Client: My target is a PemK/MazF family toxin from Saprospira grandis: MSSSFEVGDVVICAVFYEERLETKRRPVVIVEKYNDSSYAVKVTSTNIPRKFPGKYKGRWIEEGSEAYKMMGLRKASFVYHQNSGATTISNVMFTHVIGRYPYIEELLQDLIEENV

The starting antibody Fv is: VH: QVQLVQSGAEVKKPGSSVKVSCKASGGTFNRYIIGWVRQAPGQGLEWVGSVNPNYGSTNYARKFQGRVTITADKSSNIAYMELTSLRFEDTAVYYCARSNLLDGDDGSVSIPGGLEVWGQGTTVTVSS VL: QSALTQPPSASGSPGQSVTISCTGTYNDIGVFNFVSWYQQHAGKVPKLMIFEVNKRPSGVPDRFSGSKSGNTASLTVSGLQAEDEADYYCSSLLAGSSNTVFGGGTKLTVL

A model of the two together, with the target as the first chain:
């Protein structure tokens, strides 16, 4: 119980990139837990969400903000608040909790509303 | 150079508790994992658990679930390990250690690596 | 408690190479690259020799090297010296839990 990953945790996981046939270690935010897997949204420091404003739903976490510090980030990053930015990840691929996402309730609500 | 200095040796009776402190000097706990490892006399290294001082998140080895509490005070650079309901087999040297850091693949995060800086150890003896 | 499997002892003569194995499962060694190796001289605190399978901290001689194949990690000590006589422990991260697990240790004797 006390050592498991929880909803709202920022965790490091392995992400397989099919186009390059390689696995990378990246942060995600856990949204929902299942028995052997969890649903999580991506956290990215790439500029793609900035280049296409209005195309991606989520939050920018700016360097030096309280959220940045709470999440354990080293760069300004985007947290997706949409199902196309999420995936189900086997729990065995999670390695470390590095922080908490302070906007978890907003994230949960945004995912629910997208499905409606 | 960061050093970890632990509290002094303890002699405790079965059923009591012990709280061991670990203070960092010459450095910080920020973004690091603080782990606790014990070693019973003549035995190998055994993981007890860890804390991320930035958020207070912990993990505990299953053997210690319900008996161990690991905390950290980021502002003072002190971590604590408290073990309750002590048994004779809890007699050991208890080490704290600070991880080194690795970069995440896109550079957005740091990931704990190996336990690089070790405290001097605290001998806990459980005896009636 | 679950542990990584190491041989209880290993030995070699000065100048030779010795390899110590550390075997686990897919979930503790095979899936990730979070294997570390620690050296402990009698009566001393452990010292990190290798992390992330094959990386050396600053100050560790390059005659210490690490590797991994499948579910087995290995520490190789080349050019063996008398001061290498110590206990060696592997560790790895357990997938899915953020917990660390240690091997049982290998006593390395320099003959």
């Amino acid at each position: 119980m006390s050592s498991s990953f929880e909803v709202g945790d920022v965790v490091i996981c392995a992400v397989f990139y099919e186009e390059r046939l390689e696995t990378k270690r990246r942060p995600v935010v856990i949204v929902e837990k299942y028995n052997d897997s969890s649903y999580a949204v991506k956290v990215t420091s790439t500029n793609i969400p900035r280049k296409f404003p209005g195309k991606y739903k989520g939050r920018w976490i700016e360097e030096g903000s309280e959220a940045y510090k709470m999440m354990g980030l080293r760069k300004a990053s985007f947290v997706y608040h949409q199902n196309s930015g999420a995936t189900t990840i086997s729990n065995v691929m999670f390695t470390h909790v590095i922080g908490r996402y302070p906007y978890i309730e907003e994230l949960l609500q945004d995912l629910i509303e997208e499905n409606v | 150079q960061v050093q970890l200095v632990q509290s002094g040796a303890e002699v405790k009776k079965p059923g009591s508790s012990v709280k061991v402190s670990c203070k960092a000097s010459g450095g910080t706990f920020n973004r690091y994992i603080i782990g606790w490892v014990r070693q019973a006399p003549g035995q190998g290294l055994e993981w007890v658990g860890s804390v991320n001082p930035n958020y207070g998140s912990t993990n505990y080895a299953r053997k210690f679930q319900g008996r161990v509490t690991i905390t950290a005070d980021k502002s003072s650079n002190i971590a604590y390990m408290e073990l309750t309901s002590l048994r004779f087999e809890d007699t050991a040297v208890y080490y704290c250690a600070r991880s080194n850091l690795l970069d995440g693949d896109d550079g957005s995060v740091s990931i704990p690596g190996g336990l690089e800086v070790w405290g001097q150890g605290t001998t806990v003896t459980v005896s009636s | 408690q679950s542990a990584l499997t190491q041989p209880p002892s290993a030995s070699g003569s000065p100048g030779q190479s010795v390899t110590i194995s550390c075997t686990g499962t897919y979930n503790d060694i095979g899936v990730f690259n979070f294997v570390s190796w620690y050296q402990q001289h009698a009566g001393k605190v452990p010292k990190l020799m290798i992390f992330e399978v094959n990386k050396r901290p600053s100050g560790v001689p390059d005659r210490f090297s690490g590797s991994k194949s499948g579910n087995t990690a290995s520490l190789t000590v080349s050019g063996l010296q008398a001061e290498d006589e110590a206990d060696y422990y592997c560790s790895s991260l357990l997938a899915g839990s953020s917990n660390t697990v240690f091997g049982g240790g290998t006593k390395l004797t320099v003959l």

Where does it sit?

Consultant: Heavy-chain CDR-H3 covers a hydrophobic patch of target Ile12, Pro27 and Ile98 and reaches target Arg25 and Arg74. The light chain meets target Arg25 and the stretch from Val92 to His96. Numbering is sequential along each chain. All structures and binding effects here are computed, not measured, and may be mistaken. Each mutant is compared with the parent, the best design so far.

Client: What does light-chain Ala95Val do?

Consultant: Predicted binding is about the same, so the parent stays. Valine rests against target Val92 as alanine does, while neighbouring light-chain Gly96 loses its backbone hydrogen bond to target Phe94.

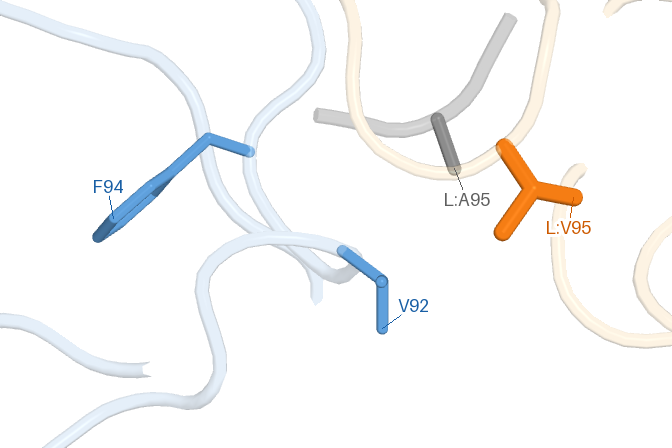
Light-chain Ala95Val beside target Val92 and Phe94, with the old side chain gray, the new one orange and target residues blue. Here and below, any dashes link polar atoms that lie close in one sampled model; the text goes by what most predictions agree on, which may be fewer bonds.

Client: And heavy-chain Arg31Asp with light-chain Leu93Asn/Ser98Leu?

Consultant: Predicted binding is weaker, and the set is dropped. In the parent, heavy-chain Arg31 and light-chain Ser98 hydrogen-bond to the backbone of target Leu73 and Thr95 respectively, and light-chain Leu93 lies against that threonine. The mutant cannot be placed reliably, so its contacts and the responsible substitution are unknown.

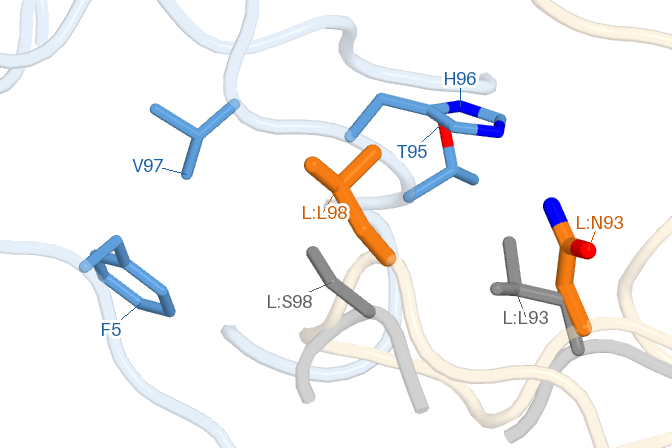
Light-chain Leu93Asn/Ser98Leu with target Phe5, Thr95, His96 and Val97.

Client: How about heavy-chain Asp106Glu with light-chain Tyr26Arg/Gly96Thr?

Consultant: This also weakens predicted binding, leaving the parent in place. Originally, heavy-chain Asp106 and light-chain Gly96 bond through their backbones to target Lys75 and Phe94 respectively, while light-chain Tyr26 grazes target Met93. With no dependable model of the new complex, the cause stays open.

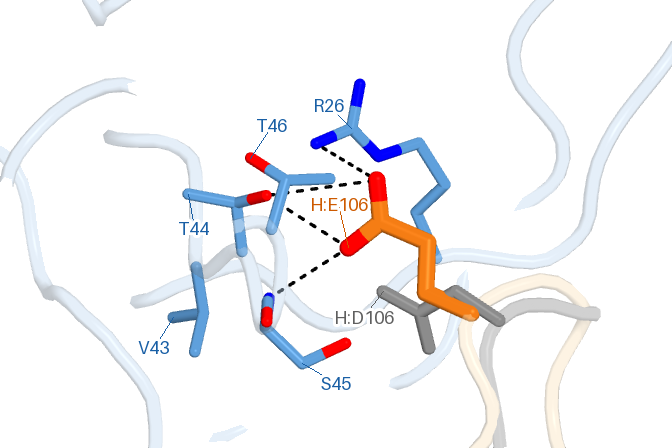
Heavy-chain Asp106Glu with target Arg26 and Val43 through Thr46.

Client: What happens with heavy-chain Ser108Asn?

Consultant: Predicted binding is much stronger, and this becomes the parent. This CDR-H3 position keeps its backbone bond with target Arg74, and asparagine adds packing against target Ser45 and a hydrogen bond to target Ser77. The longer amide probably reaches polar partners that serine cannot, outweighing the lost bond between heavy-chain Asp106 and target Lys75.

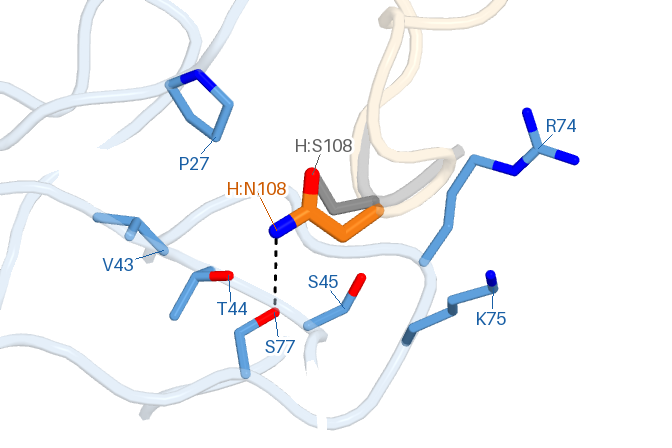
Heavy-chain Ser108Asn with target Ser45, Arg74, Lys75 and Ser77.

Client: And heavy-chain Asp105Asn with light-chain Leu93Ile/Ala95Leu?

Consultant: Binding is predicted to be far weaker, so none is kept. Heavy-chain Asn105 retains the hydrogen bonds to target Arg25's backbone but stops packing against that residue. Light-chain Ile93 gives up target Thr95 and only brushes His96, while light-chain Leu95 reaches target Met93 as well as Val92. Isoleucine's earlier branching may fit poorly, but the substitutions cannot be separated.

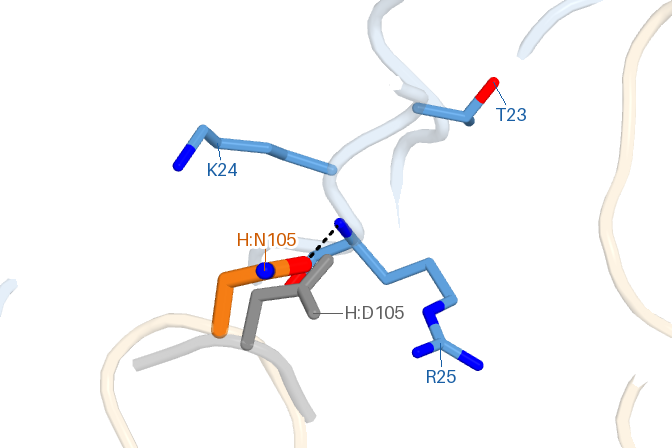
Heavy-chain Asp105Asn with target Thr23, Lys24 and Arg25.

Client: What about light-chain Glu52Tyr/Ala95Leu/Ser97Leu?

Consultant: The parent stays, because predicted binding is weaker. In CDR-L2, tyrosine replaces glutamate's salt bridge to target Arg25 with a hydrogen bond and packing. Light-chain Leu95 still meets target Val92, but light-chain Leu97 loses serine's glancing contacts. Light-chain Val31 and Phe34 also lose packing against target Met93 and Arg25 respectively. These losses may outweigh Arg25's new bonds with heavy-chain Asp103 and Asp105, though no single substitution can be blamed.

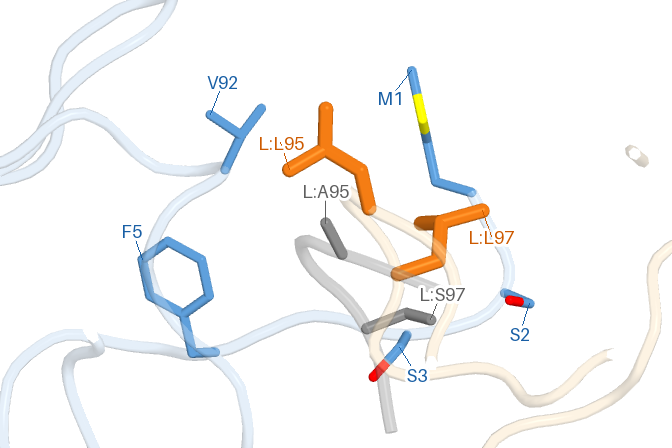
Light-chain Ala95Leu/Ser97Leu with target Ser2, Ser3, Phe5 and Val92.

Client: What does heavy-chain Asp105Thr do?

Consultant: It strengthens predicted binding and is carried forward. Threonine preserves the hydrogen bonds to target Arg25's backbone, while its packing shifts from target Lys24 and Arg25 to Lys24 and Arg26. Heavy-chain Asp106 regains its bond to target Lys75. Despite the basic surroundings, shape seems to matter more here than negative charge; asparagine, also neutral, shows no such Arg26 contact.

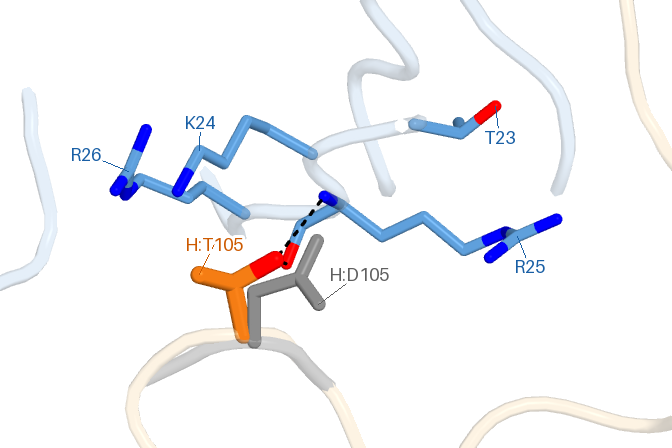
Heavy-chain Asp105Thr with target Thr23 through Arg26.

Client: And light-chain Asn33His?

Consultant: Predicted binding hardly moves, so asparagine stays. Histidine keeps this CDR-L1 position's backbone bond to target Arg25 but loses the hydrogen bond to target Thr23. Elsewhere, heavy-chain Arg31 settles against target Arg74, perhaps compensating.

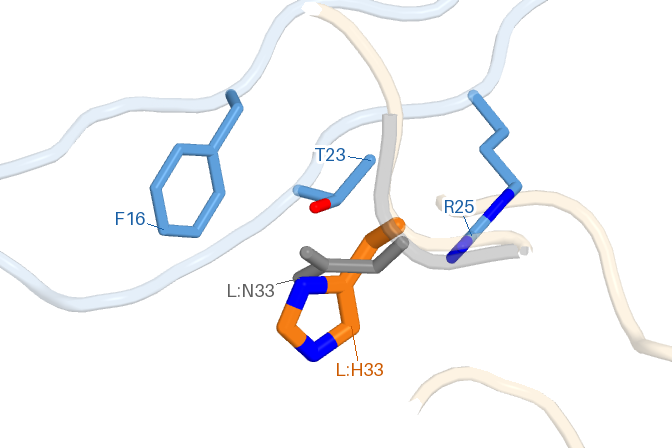
Light-chain Asn33His with target Phe16, Thr23 and Arg25.

Client: How does heavy-chain Pro112Asn fare?

Consultant: Far weaker binding is predicted, and proline is retained. Its ring sits against target His96, whereas the mutant has no trustworthy placement. Proline also restricts the backbone, so replacing it may cost both a contact and the shape of CDR-H3.

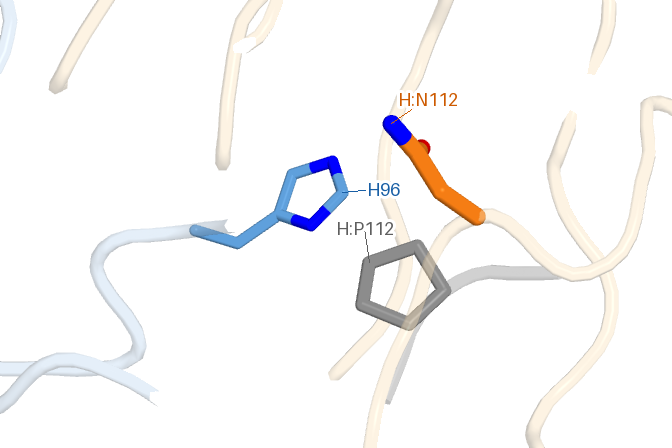
Heavy-chain Pro112Asn with target His96.

Client: What about heavy-chain Asn59Thr with light-chain Asn33Asp/Gly96Tyr?

Consultant: Predicted binding is stronger, and all three enter the parent. Light-chain Tyr96 packs against target Asn91 and Val92, which glycine only skims. Light-chain Asp33 keeps the hydrogen bond to target Thr23 but not the backbone bond to Arg25, and heavy-chain Thr59 loses asparagine's bond to target Ser4. Elsewhere, heavy-chain Asn54 gains a bond to target Lys69's backbone, while heavy-chain Asp106 releases target Lys75 and light-chain Ala95 leaves target Val92. Tyrosine's broad ring is a plausible contributor, but the credit belongs to the set.

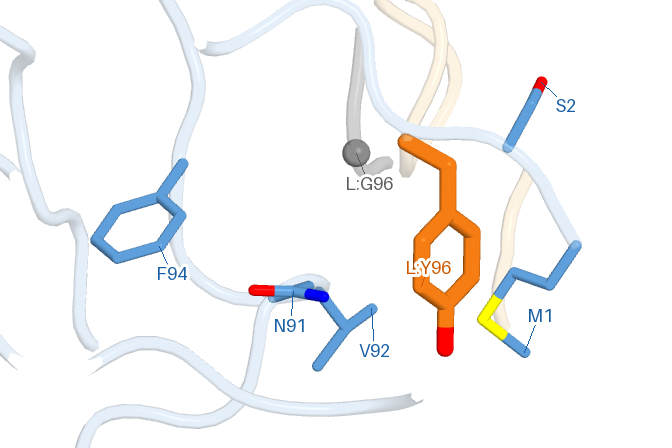
Light-chain Gly96Tyr with target Asn91, Val92 and Phe94.

Client: And heavy-chain Asp106Ile?

Consultant: That makes predicted binding much weaker, so aspartate remains. In this parent it forms a salt bridge with target Arg26 and a backbone bond to target Ser45. The mutant's arrangement is uncertain, but isoleucine cannot supply that charge pairing, which may explain the loss. Charge may not be everything, since glutamate here belongs to an earlier combination with weaker predicted binding.

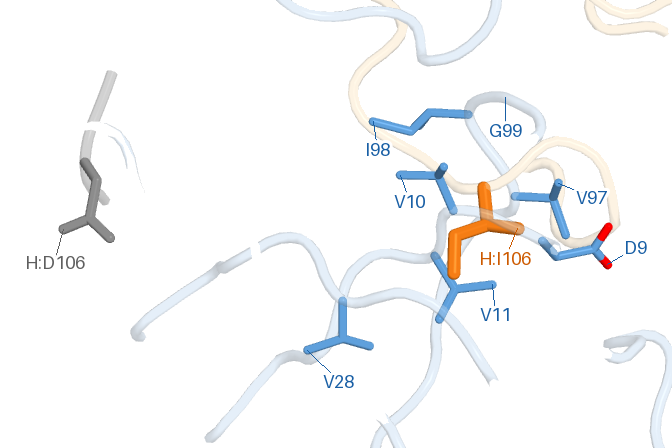
Heavy-chain Asp106Ile, overlaid on the parent's pose, with target Asp9, Val28, Val97 and Ile98.

Client: What comes of heavy-chain Ser57Gly/Leu102Ile/Ser110Arg?

Consultant: Predicted binding is essentially level, and the parent is kept. Heavy-chain Gly57 loses a faint contact with target Val97, and heavy-chain Ile102 grazes target Arg25 as leucine does. Heavy-chain Arg110 trades a hydrogen bond to target Arg74 for packing, bringing positive charges together. New packing by heavy-chain Tyr55 and Ile111, on target Ile98 and His96 respectively, may offset that repulsion.

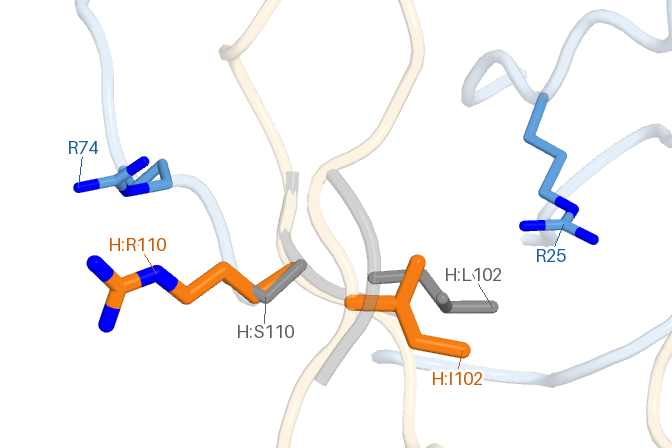
Heavy-chain Leu102Ile/Ser110Arg with target Arg25 and Arg74.

Client: How about heavy-chain Arg31Asn?

Consultant: There is no real change in predicted binding, and it is not adopted. Asparagine removes a CDR-H1 positive charge near target Arg74 but makes no lasting contact, and heavy-chain Asn54 loses its bond to target Lys69. Any relief from repulsion appears small or cancelled.

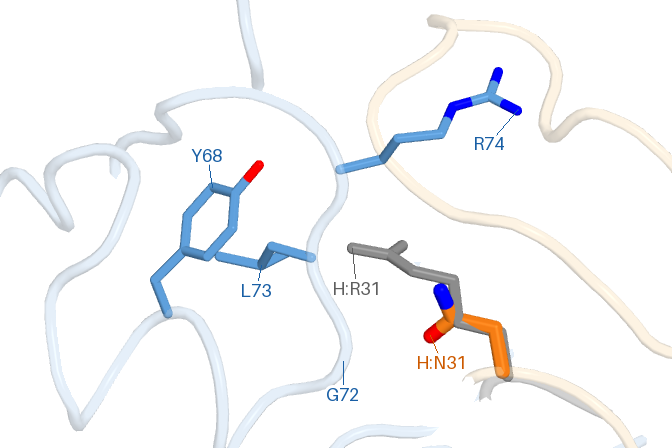
Heavy-chain Arg31Asn with target Tyr68, Gly72, Leu73 and Arg74.

Client: And heavy-chain Thr58Ala?

Consultant: Predicted binding is similar, so threonine stays. Neither residue at this CDR-H2 position engages the target steadily, which probably explains the indifference.

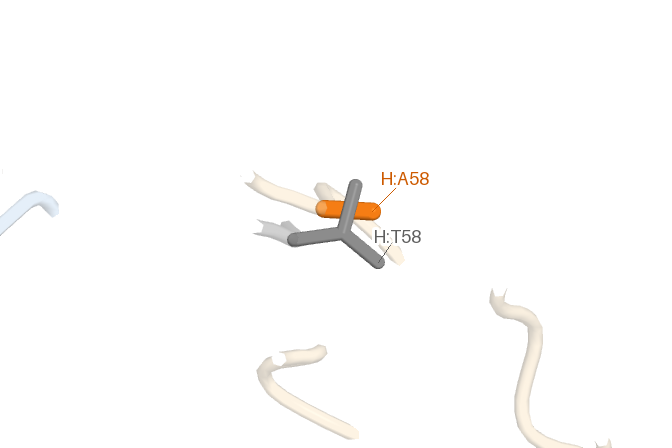
Heavy-chain Thr58Ala, with no target residue near enough to draw.

Client: What does heavy-chain Pro53Thr do?

Consultant: It leaves predicted binding about unchanged, and the parent stands. Neither proline nor threonine holds a target contact from this CDR-H2 position. Heavy-chain Asp106 recovers its bond to target Lys75, without evident benefit.

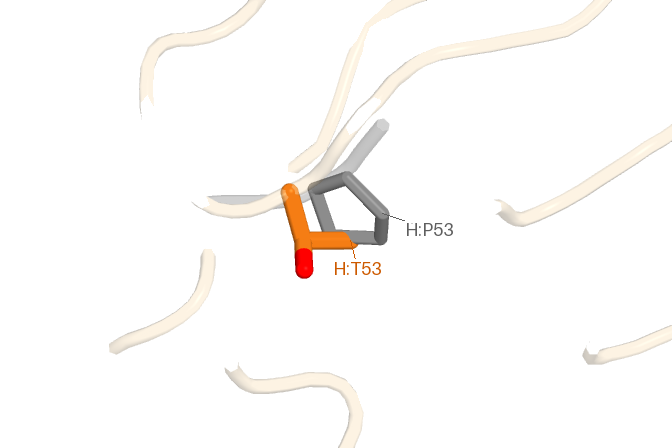
Heavy-chain Pro53Thr, with no target residue within drawing range.

Client: Which design is best overall?

Consultant: The one carrying heavy-chain Asn59Thr/Asp105Thr/Ser108Asn and light-chain Asn33Asp/Gly96Tyr. Its predicted binding is far stronger than the starting antibody's, and its interface is modelled with confidence.

Its sequence is: VH: QVQLVQSGAEVKKPGSSVKVSCKASGGTFNRYIIGWVRQAPGQGLEWVGSVNPNYGSTTYARKFQGRVTITADKSSNIAYMELTSLRFEDTAVYYCARSNLLDGTDGNVSIPGGLEVWGQGTTVTVSS VL: QSALTQPPSASGSPGQSVTISCTGTYNDIGVFDFVSWYQQHAGKVPKLMIFEVNKRPSGVPDRFSGSKSGNTASLTVSGLQAEDEADYYCSSLLAYSSNTVFGGGTKLTVL

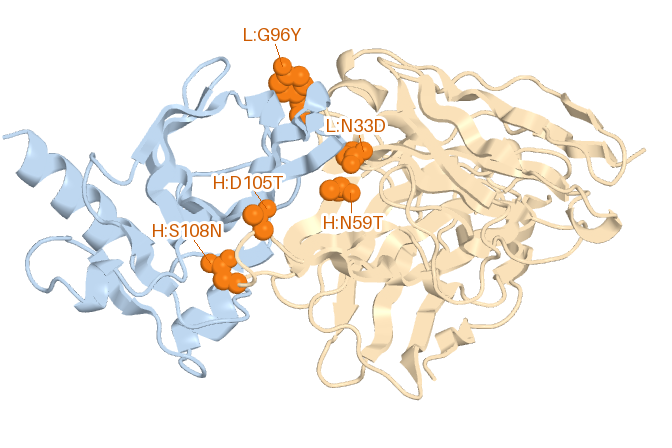
The whole final complex, with the target pale blue, the antibody pale orange and side chains that differ from the start as orange spheres.

Client: So what does this target want from a binder?

Consultant: The predictions favor a hydrophobic CDR-H3 centre with well-fitted polar residues around it. Heavy-chain Val109 and Ile111 cover the patch around target Ile12, and heavy-chain Pro112 meets target His96. The clearest gains come from an amide at heavy-chain 108, reaching target Ser45 and Ser77, and threonine at heavy-chain 105, against target Lys24 and Arg26. Acidic heavy-chain Asp103, heavy-chain Asp106 and light-chain Glu52 pair with target Arg74, Arg26 and Arg25 respectively. Light-chain Phe32, Phe34, Leu93 and Tyr96 provide aromatic and aliphatic cover along target Asn91 to His96, though the tyrosine is supported only in combination.

The predictions argue against replacing heavy-chain Pro112 or making heavy-chain Asp106 hydrophobic and, less certainly, against disturbing light-chain Glu52 or Leu93. They show little to gain from enlarging light-chain Ala95 or altering heavy-chain positions 53 and 58, which lie off the interface.